Scientist: The target is the N-terminal domain-containing protein GspE of the bacterial type II secretion system.
Target sequence: MDSPGQGLPVGKGIAMSVRLGEILVARGLLSESQRGRILEAQKSSGRPFGVLAEQMFGLSPRDVEQAWAEQFAHEAERIDPTAVVPEPQALACIERRQAWQFRVLPMRFEHGELVMATDAVSLPRAMRFAGWRVGAPCWFVIADPEPLSTALRTFYPMPGFQPGQLQALLRQAMN
Starting binder sequence: MLSKIQIFLKGMYLSGSEDAEKVAEEMIKEGASKKIIDQFYYFYEQLSEEQKKQLKKLAKKLFK

Co-folded model of the target and the binder:
Amino acid sequence: MDSPGQGLPVGKGIAMSVRLGEILVARGLLSESQRGRILEAQKSSGRPFGVLAEQMFGLSPRDVEQAWAEQFAHEAERIDPTAVVPEPQALACIERRQAWQFRVLPMRFEHGELVMATDAVSLPRAMRFAGWRVGAPCWFVIADPEPLSTALRTFYPMPGFQPGQLQALLRQAMN
Amino acid sequence: MLSKIQIFLKGMYLSGSEDAEKVAEEMIKEGASKKIIDQFYYFYEQLSEEQKKQLKKLAKKLFK
């Protein structure tokens, strides 16, 4: 019997054991036999699938994290970040470099959790950043890449920077 | 200006590593200013995945 209620990040609890294992098998990181053995061990221990995969079969924590991020992005709530105005106190939780480096847009606090938008490609990096830098529990919602960039330009602008000259120089260097 | 391009190419090269959290630290060790690092992420993270792939390929070729 798993115990998914308390303390688990949203998304991980919803689709944890079956779908995570399927992703790991599809990536060639587990066999079907190994997945079945983990599921049996989970029934008796109640421990999360990813932890058992690491302990029983030596999967790297990064590979497990990537699989979780893929599952989360597939199942996660989606938003249009250009249609919602972030709370100022959420925006203040991170610096402009961090918003762009990790492609995260803090949106609001809900029930003591910081809700952040990111795109699916950036999610693994965004989750790691949130884990070591943000002091509050975080929950992610998924945006399309260009709307996310538009919102980031609005709320974390870089005034005075003219990228066109740089793009032209890089084009010349690439020829 | 040439210094900024060298820093951006270095950042693109480093962004191909799994240790992306250390990219800014490595750029600082190479002499990049905070302003130039901020501008790098503002520029680079607006690129499409295809554009990123092309620039990373160029950076790997130049830093071989």

Colleague: Every structure and outcome here is computed by a prediction model, and none has been tested at the bench.

Scientist: The first step pairs two mutations, Gln46→Thr and Leu55→Phe. Gln46, on the binder's third helix, packs against the target's Trp100 and hydrogen-bonds to its Arg153. Leu55, on the fourth helix, only grazes the target's Met174. How does the pair do?

Colleague: It is inferior by the score, a plain drop, so the starting design stays the reference. The model gives no reliable placement for either new residue. Thr is shorter than Gln and may not reach Arg153, but the pair can't be separated.

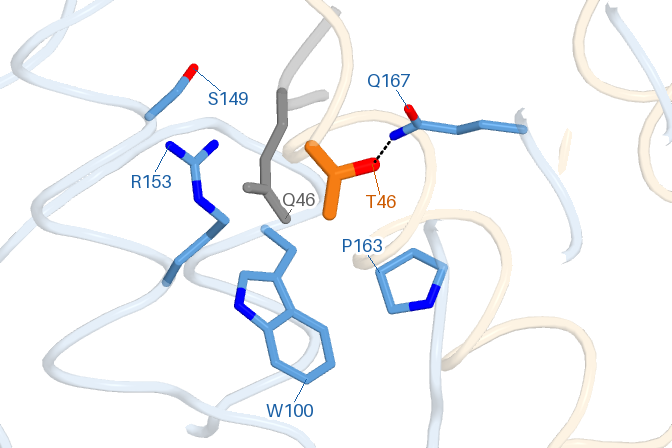
Gln46→Thr in close-up, old side chain gray, new one orange and target residues blue, including Trp100, Ser149 and Arg153. Dashes in these pictures mark polar contacts in a single prediction; some don't hold up in repeat predictions, and the text doesn't count them.

Scientist: Next is Glu45→Ser alone, on helix 3. Glu45 packs on the target's Trp100 and Arg103, hydrogen-bonds to Arg103 through its own backbone, and forms a salt bridge with Arg125. Does giving up that charge cost anything?

Colleague: Apparently not: the mutation is computed to be favorable, by a plain margin, and Ser45 is carried forward in the new reference. Ser keeps the packing and the backbone bond, and its side chain hydrogen-bonds to the backbone of Trp100. A small polar group probably suits this spot better than a bulkier charged one.

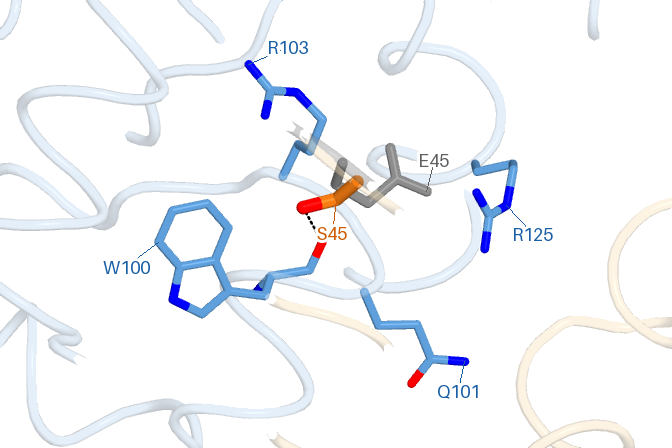
Glu45→Ser in close-up, with target residues Trp100, Gln101, Arg103 and Arg125.

Scientist: Now Asp19→Glu with Asp38→Met. Asp19 lies in a loop with no steady contact to the target. Asp38, on helix 3, packs on the target's Met158 and forms a salt bridge with its Arg96.

Colleague: The pair is predicted to be damaging, by a large margin, and the reference is unchanged. Neither new residue is placed with confidence. Met carries no charge to pair with arginine, which may matter, though Glu19 could also contribute.

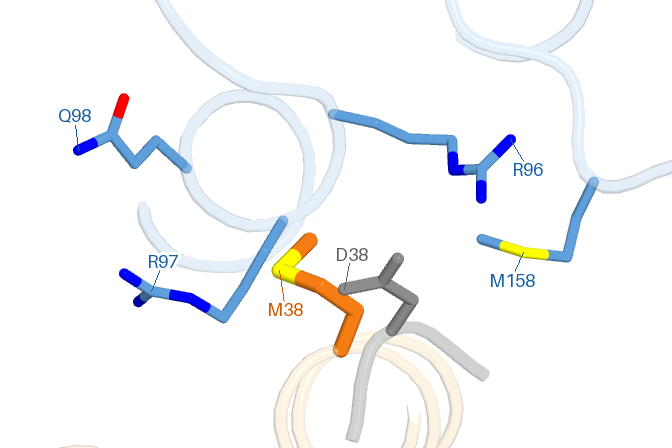
Asp38→Met, the variant laid onto the earlier design's pose, near target residues Arg96, Arg97 and Met158.

Scientist: Three mutations come next: Ala20→Gly, Glu21→Ala and Tyr41→Ser. On helix 2, Ala20 touches the target's Phe102 and hydrogen-bonds to Gln101 through its backbone, while Glu21 packs on Trp132 and forms a salt bridge with Arg133. Tyr41, on helix 3, packs on Arg97, Trp100 and Gln101, with a hydrogen bond to Gln101.

Colleague: Together they are predicted to bind far worse, so the reference holds. The model can't settle where the new residues go. The set removes both a negative charge and an aromatic ring that had partners on the target, a likely but unseparated cause.

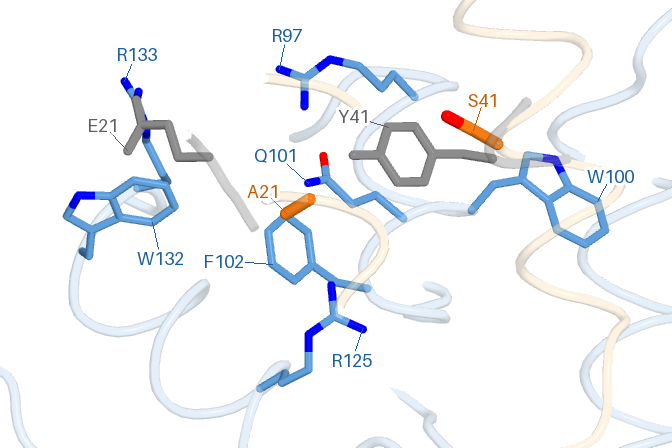
Tyr41→Ser and Glu21→Ala, the variant laid onto the earlier design's pose, with target residues including Trp100, Gln101 and Arg133.

Scientist: What about Ala20→Lys with Ser45→Glu? Ala20 has the contacts just described. Ser45 holds the backbone of Trp100 with its side chain, bonds to Arg103 through its backbone, and packs on both residues.

Colleague: This is inferior by the score, and far so; Ala20 and Ser45 remain. No dependable contacts are modelled for either replacement. Glu45 was only plainly behind Ser45 when compared alone, so the larger drop suggests that Lys20 adds to the trouble.

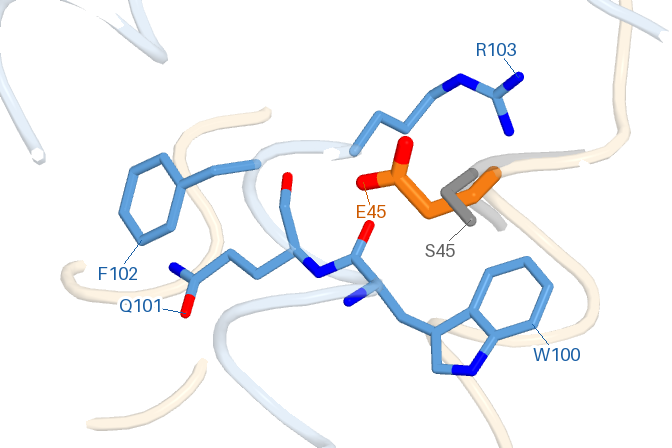
Ser45→Glu, the variant laid onto the earlier design's pose, with target residues Trp100, Gln101, Phe102 and Arg103.

Scientist: The next step joins Glu21→Asp, Asp38→Trp and Gln46→Arg. Glu21 still pairs with the target's Arg133 and packs on Trp132, Asp38 pairs with Arg96 and packs on Met158, and Gln46 bonds to Arg153 and packs on Trp100.

Colleague: The trio is computed to be strongly unfavorable, and nothing is kept. All three new residues lack a trustworthy position. Losing a negative charge at 38 and adding a positive one at 46, near several target arginines, is a plausible reason, but no single mutation can be blamed.

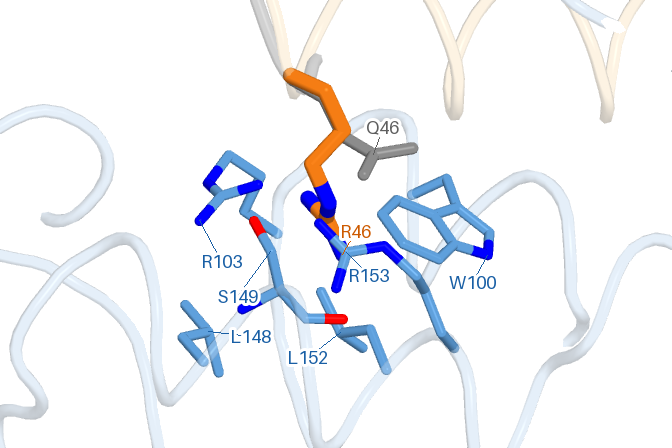
Gln46→Arg, the variant laid onto the earlier design's pose, with target residues including Trp100, Ser149 and Arg153.

Scientist: Then Ala20→Arg, Gln39→Phe and Tyr42→Met. Ala20 sits by the target's Gln101 and Phe102. Gln39 packs on Met158 and Phe161, and Tyr42 on Trp100, Met158 and Phe161; both are on helix 3.

Colleague: The combination is predicted to be severely damaging, and the reference stands. Its contacts can't be read reliably. Met is greasy but not aromatic, so it may be a poorer neighbor for Trp100 and Phe161; the other two changes blur that reading.

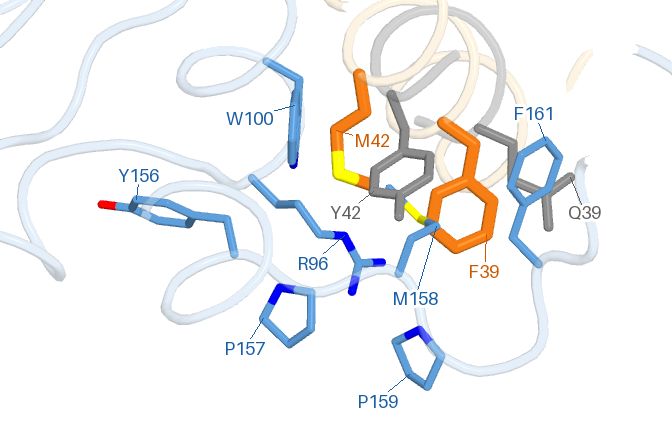
Tyr42→Met and Gln39→Phe, the variant laid onto the earlier design's pose, with target residues including Trp100, Met158 and Phe161.

Scientist: A single mutation now, Gln54→Arg on helix 4. Gln54 touches only the target's Met174.

Colleague: Even so, it is predicted to bind far worse, and Gln54 stays. Arg54 has no confident placement. One contact with Met174 doesn't account for so large a drop.

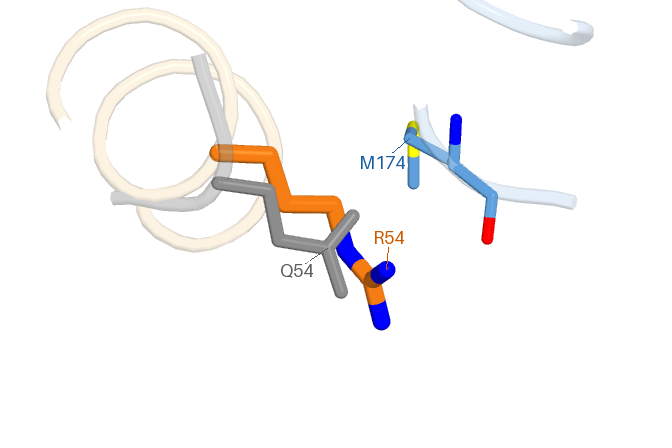
Gln54→Arg, the variant laid onto the earlier design's pose, beside target residue Met174.

Scientist: And Asp19→Thr alone? That loop residue has no steady partner on the target.

Colleague: It is inferior by the score, again by a wide margin, so Asp19 remains. With no contact before and no reliable one after, the interface offers no explanation. An effect on the binder's own fold is possible, but the contacts can't show it.

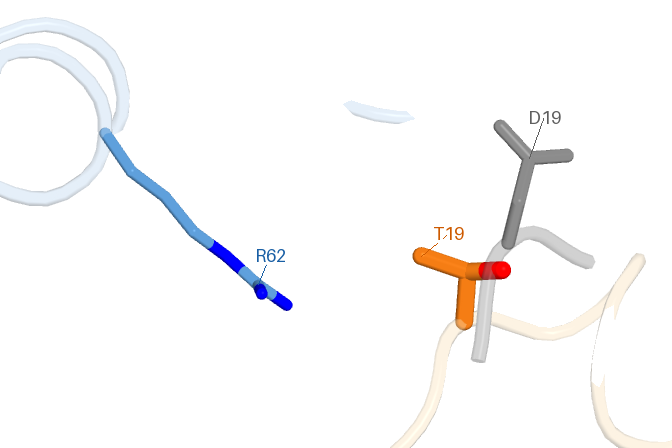
Asp19→Thr in close-up, with target residue Arg62.

Scientist: Next, Phe8→Val, Tyr42→Asn and Ser45→Gly. Phe8, on helix 1, packs on the target's Leu166. Tyr42 lies against Trp100, Met158 and Phe161, and Ser45 bonds to Trp100 and Arg103.

Colleague: The three are computed to be highly unfavorable together, and the reference is unchanged. No firm pose emerges. Each replacement is smaller, and Gly has no side chain to bond to Trp100's backbone, so lost contact is a reasonable guess for the set as a whole.

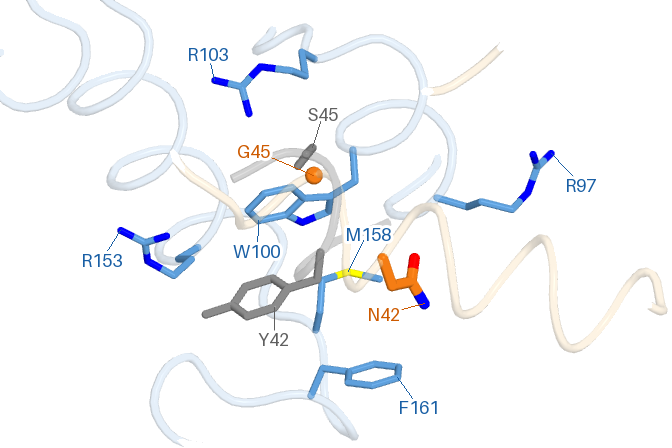
Tyr42→Asn and Ser45→Gly in close-up, with target residues including Trp100, Arg103, Met158 and Phe161.

Scientist: Glu21→Asp returns, this time with Gln39→Glu and Leu62→Ile. Glu21 packs on the target's Trp132 and pairs with Arg133; Gln39 packs on Met158 and Phe161; Leu62, on helix 4, has no steady contact.

Colleague: This set is predicted to be greatly advantageous, and all three mutations enter the reference. Asp21 now hydrogen-bonds to Gln101 and forms a salt bridge with Arg125. Glu39 keeps its predecessor's neighbors, Ile62 still touches nothing steadily, and the binder's Leu47 gains Leu170. The new charge pairing may help, but the credit can't be divided.

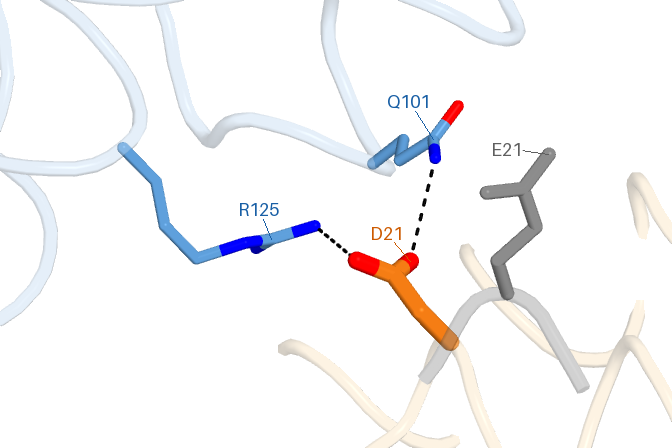
Glu21→Asp, the old binder laid onto the new pose, with target residues Gln101 and Arg125.

Scientist: From there, Ile37→Gln, Phe43→His and Leu47→Phe. Ile37 lightly meets the target's Arg97. Phe43, also on helix 3, packs on Leu166, Leu169 and Leu170, and Leu47, in the following loop, on Leu170.

Colleague: The trio is predicted to bind much worse, and none of it is kept. Gln37 does gain a hydrogen bond to Arg97, but the pose shifts. His43 touches Phe161 and Leu166, and Phe47 touches Leu166. Tyr42 loses Phe161, and Ser45 loses its bond to Trp100's backbone. Those losses probably outweigh the one gain.

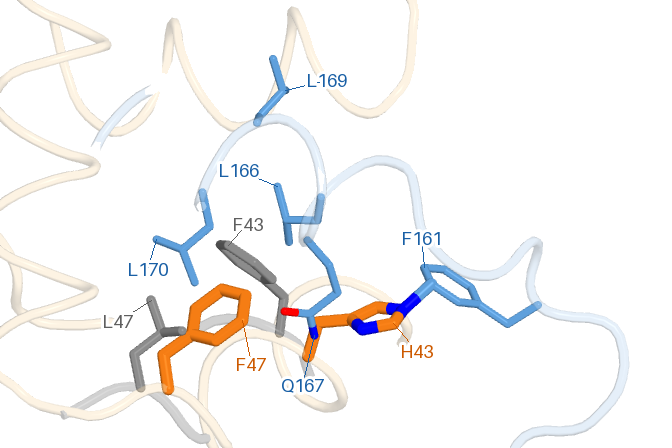
Phe43→His and Leu47→Phe in close-up, with target residues including Phe161, Leu166, Leu169 and Leu170.

Scientist: Now Ile5→Arg, Ser45→Ala and Gln46→Ser. Ile5, on helix 1, packs on the target's Leu169 and Gln172. Ser45 bonds to Trp100 and Arg103, and Gln46 bonds to Arg153 while packing on Trp100 and Leu166.

Colleague: The set is far inferior by the score, leaving the reference alone. The new contacts are too uncertain to read. A charged Arg is an unlikely match for Leu169, and Ala can't make Ser's side-chain hydrogen bond, but the shares are unknown.

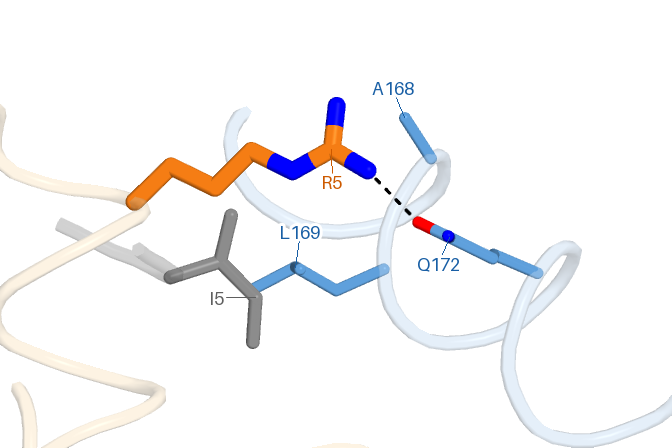
Ile5→Arg in close-up, with target residues Ala168, Leu169 and Gln172.

Scientist: Would Tyr42→Trp with Gln51→His fare differently? Tyr42 packs on the target's Trp100, Met158 and Phe161, and Gln51, on helix 4, on Leu170 and Met174.

Colleague: No, the pair is predicted to be badly damaging, and Tyr42 and Gln51 stay. Trp42 keeps all three neighbors, while His51 keeps Leu170 but loses Met174. That small loss hardly explains the size of the drop.

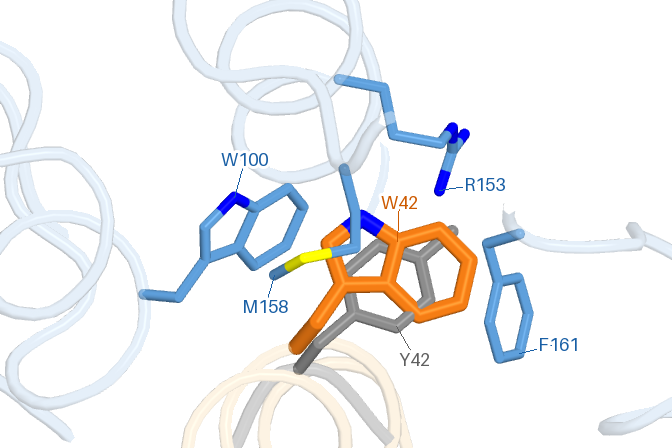
Tyr42→Trp in close-up, with target residues Trp100, Arg153, Met158 and Phe161.

Scientist: Two acids come next on helix 3: Lys34→Glu and Phe43→Glu. Lys34 has no steady contact, while Phe43 packs on the target's Leu166, Leu169 and Leu170. Can a charge replace that greasy ring?

Colleague: In this pairing it can: the step is computed to be favorable, by a plain margin, and both mutations are carried forward. Glu34 forms a salt bridge with Arg97 and a hydrogen bond to it through its own backbone. Glu43's side chain bonds to the backbone of Gly164, Gln165 and Leu166. The pose shifts, bringing the binder's Ile5 and Met12 onto Leu166 and Phe8 onto Phe161, while Leu47 leaves Leu170. New polar bonds plus greasy contacts from helix 1 probably repay the lost ring.

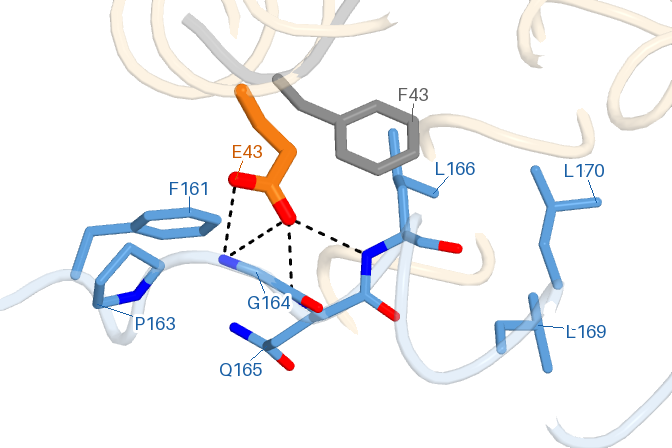
Phe43→Glu in close-up, with target residues including Phe161, Gly164, Gln165 and Leu166.

Scientist: Then Leu9→Tyr alone, on helix 1, where Leu9 packs on the target's Leu169.

Colleague: It is predicted to bind worse, by a plain margin, so Leu9 stays. Tyr9 still meets Leu169, but Lys4 and Phe8 lose Phe161, and Ile5 swaps Leu166 for Leu169. Glu43 gains a bond to Gln167's backbone and Tyr44 reaches Leu166, yet this doesn't compensate. The bulkier ring may disturb how helix 1 settles.

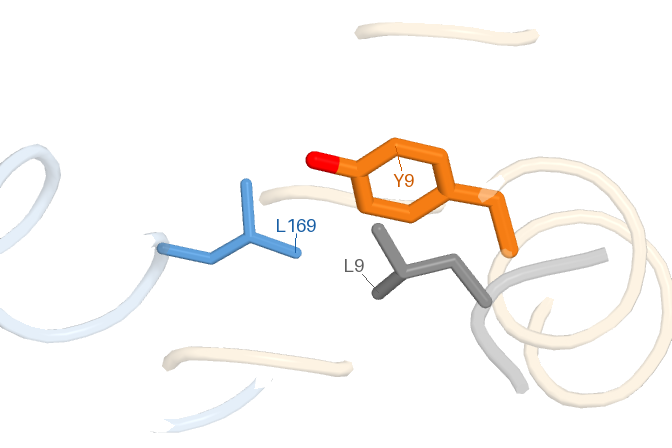
Leu9→Tyr in close-up, with target residue Leu169.

Scientist: What of Ile37→Asp with Tyr42→Asn? Ile37 packs on the target's Arg97, and Tyr42 on Trp100, Met158, Phe161 and now Pro163.

Colleague: The pair is predicted to be heavily damaging, and the reference holds. Neither residue is placed reliably. Asn lacks the ring that covers those four residues, a likely weakness, though Asp37 may share the blame.

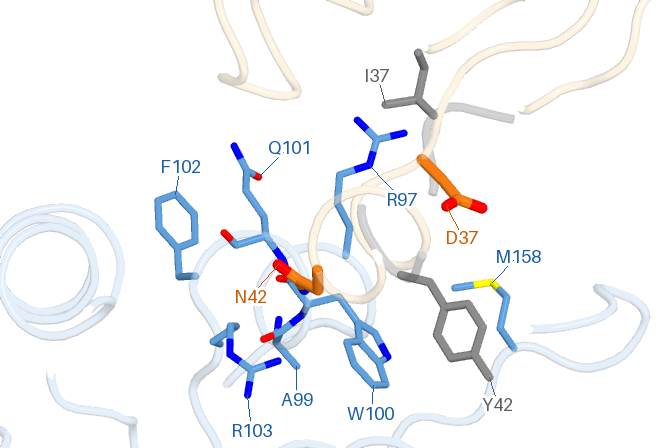
Tyr42→Asn and Ile37→Asp, the variant laid onto the earlier design's pose, with target residues including Arg97, Trp100 and Met158.

Scientist: Which design is best overall?

Colleague: The reference after Lys34→Glu and Phe43→Glu. It also carries Glu45→Ser, Glu21→Asp, Gln39→Glu and Leu62→Ile, and is far superior to the start by the score.
Final binder sequence: MLSKIQIFLKGMYLSGSEDADKVAEEMIKEGASEKIIDEFYYEYSQLSEEQKKQLKKLAKKIFK

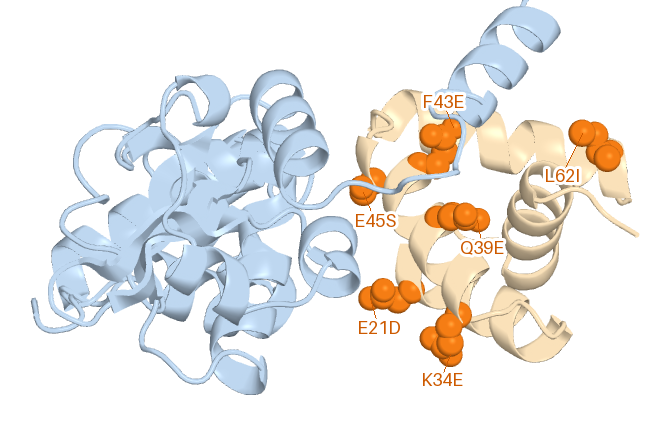
The whole final complex, target pale blue and binder pale orange, with side chains that differ from the start as orange spheres.

Scientist: So what does this target want from a binder?

Colleague: The predictions favor a third helix that carries most of the interface. Tyr41 and Tyr42 supply aromatic surface around the target's Trp100; Met, Asn and Trp at 42 all sit in losing sets, though never alone. Position 45 wants a small polar side chain: Ser beats Glu in a direct comparison. Gln46 suits Arg153, and every set that replaces it does worse.

The target's arginines favor acids at 21, 34 and 38. Asp21 appears in both a losing and a winning set, so it isn't enough by itself. Glu43 suits the exposed backbone at 164 to 166, but was tested only alongside Glu34.

Helix 1 should stay greasy at 5, 8, 9 and 12, facing Phe161, Leu166 and Leu169. Leu9 beats Tyr directly; the case for Ile5 and Phe8 rests on mixed sets.

Avoid Arg at 54 and Thr at 19, both far worse alone for reasons the contacts don't reveal. Be wary of replacing Ala20: Gly, Lys and Arg all appear in losing sets, though none was isolated.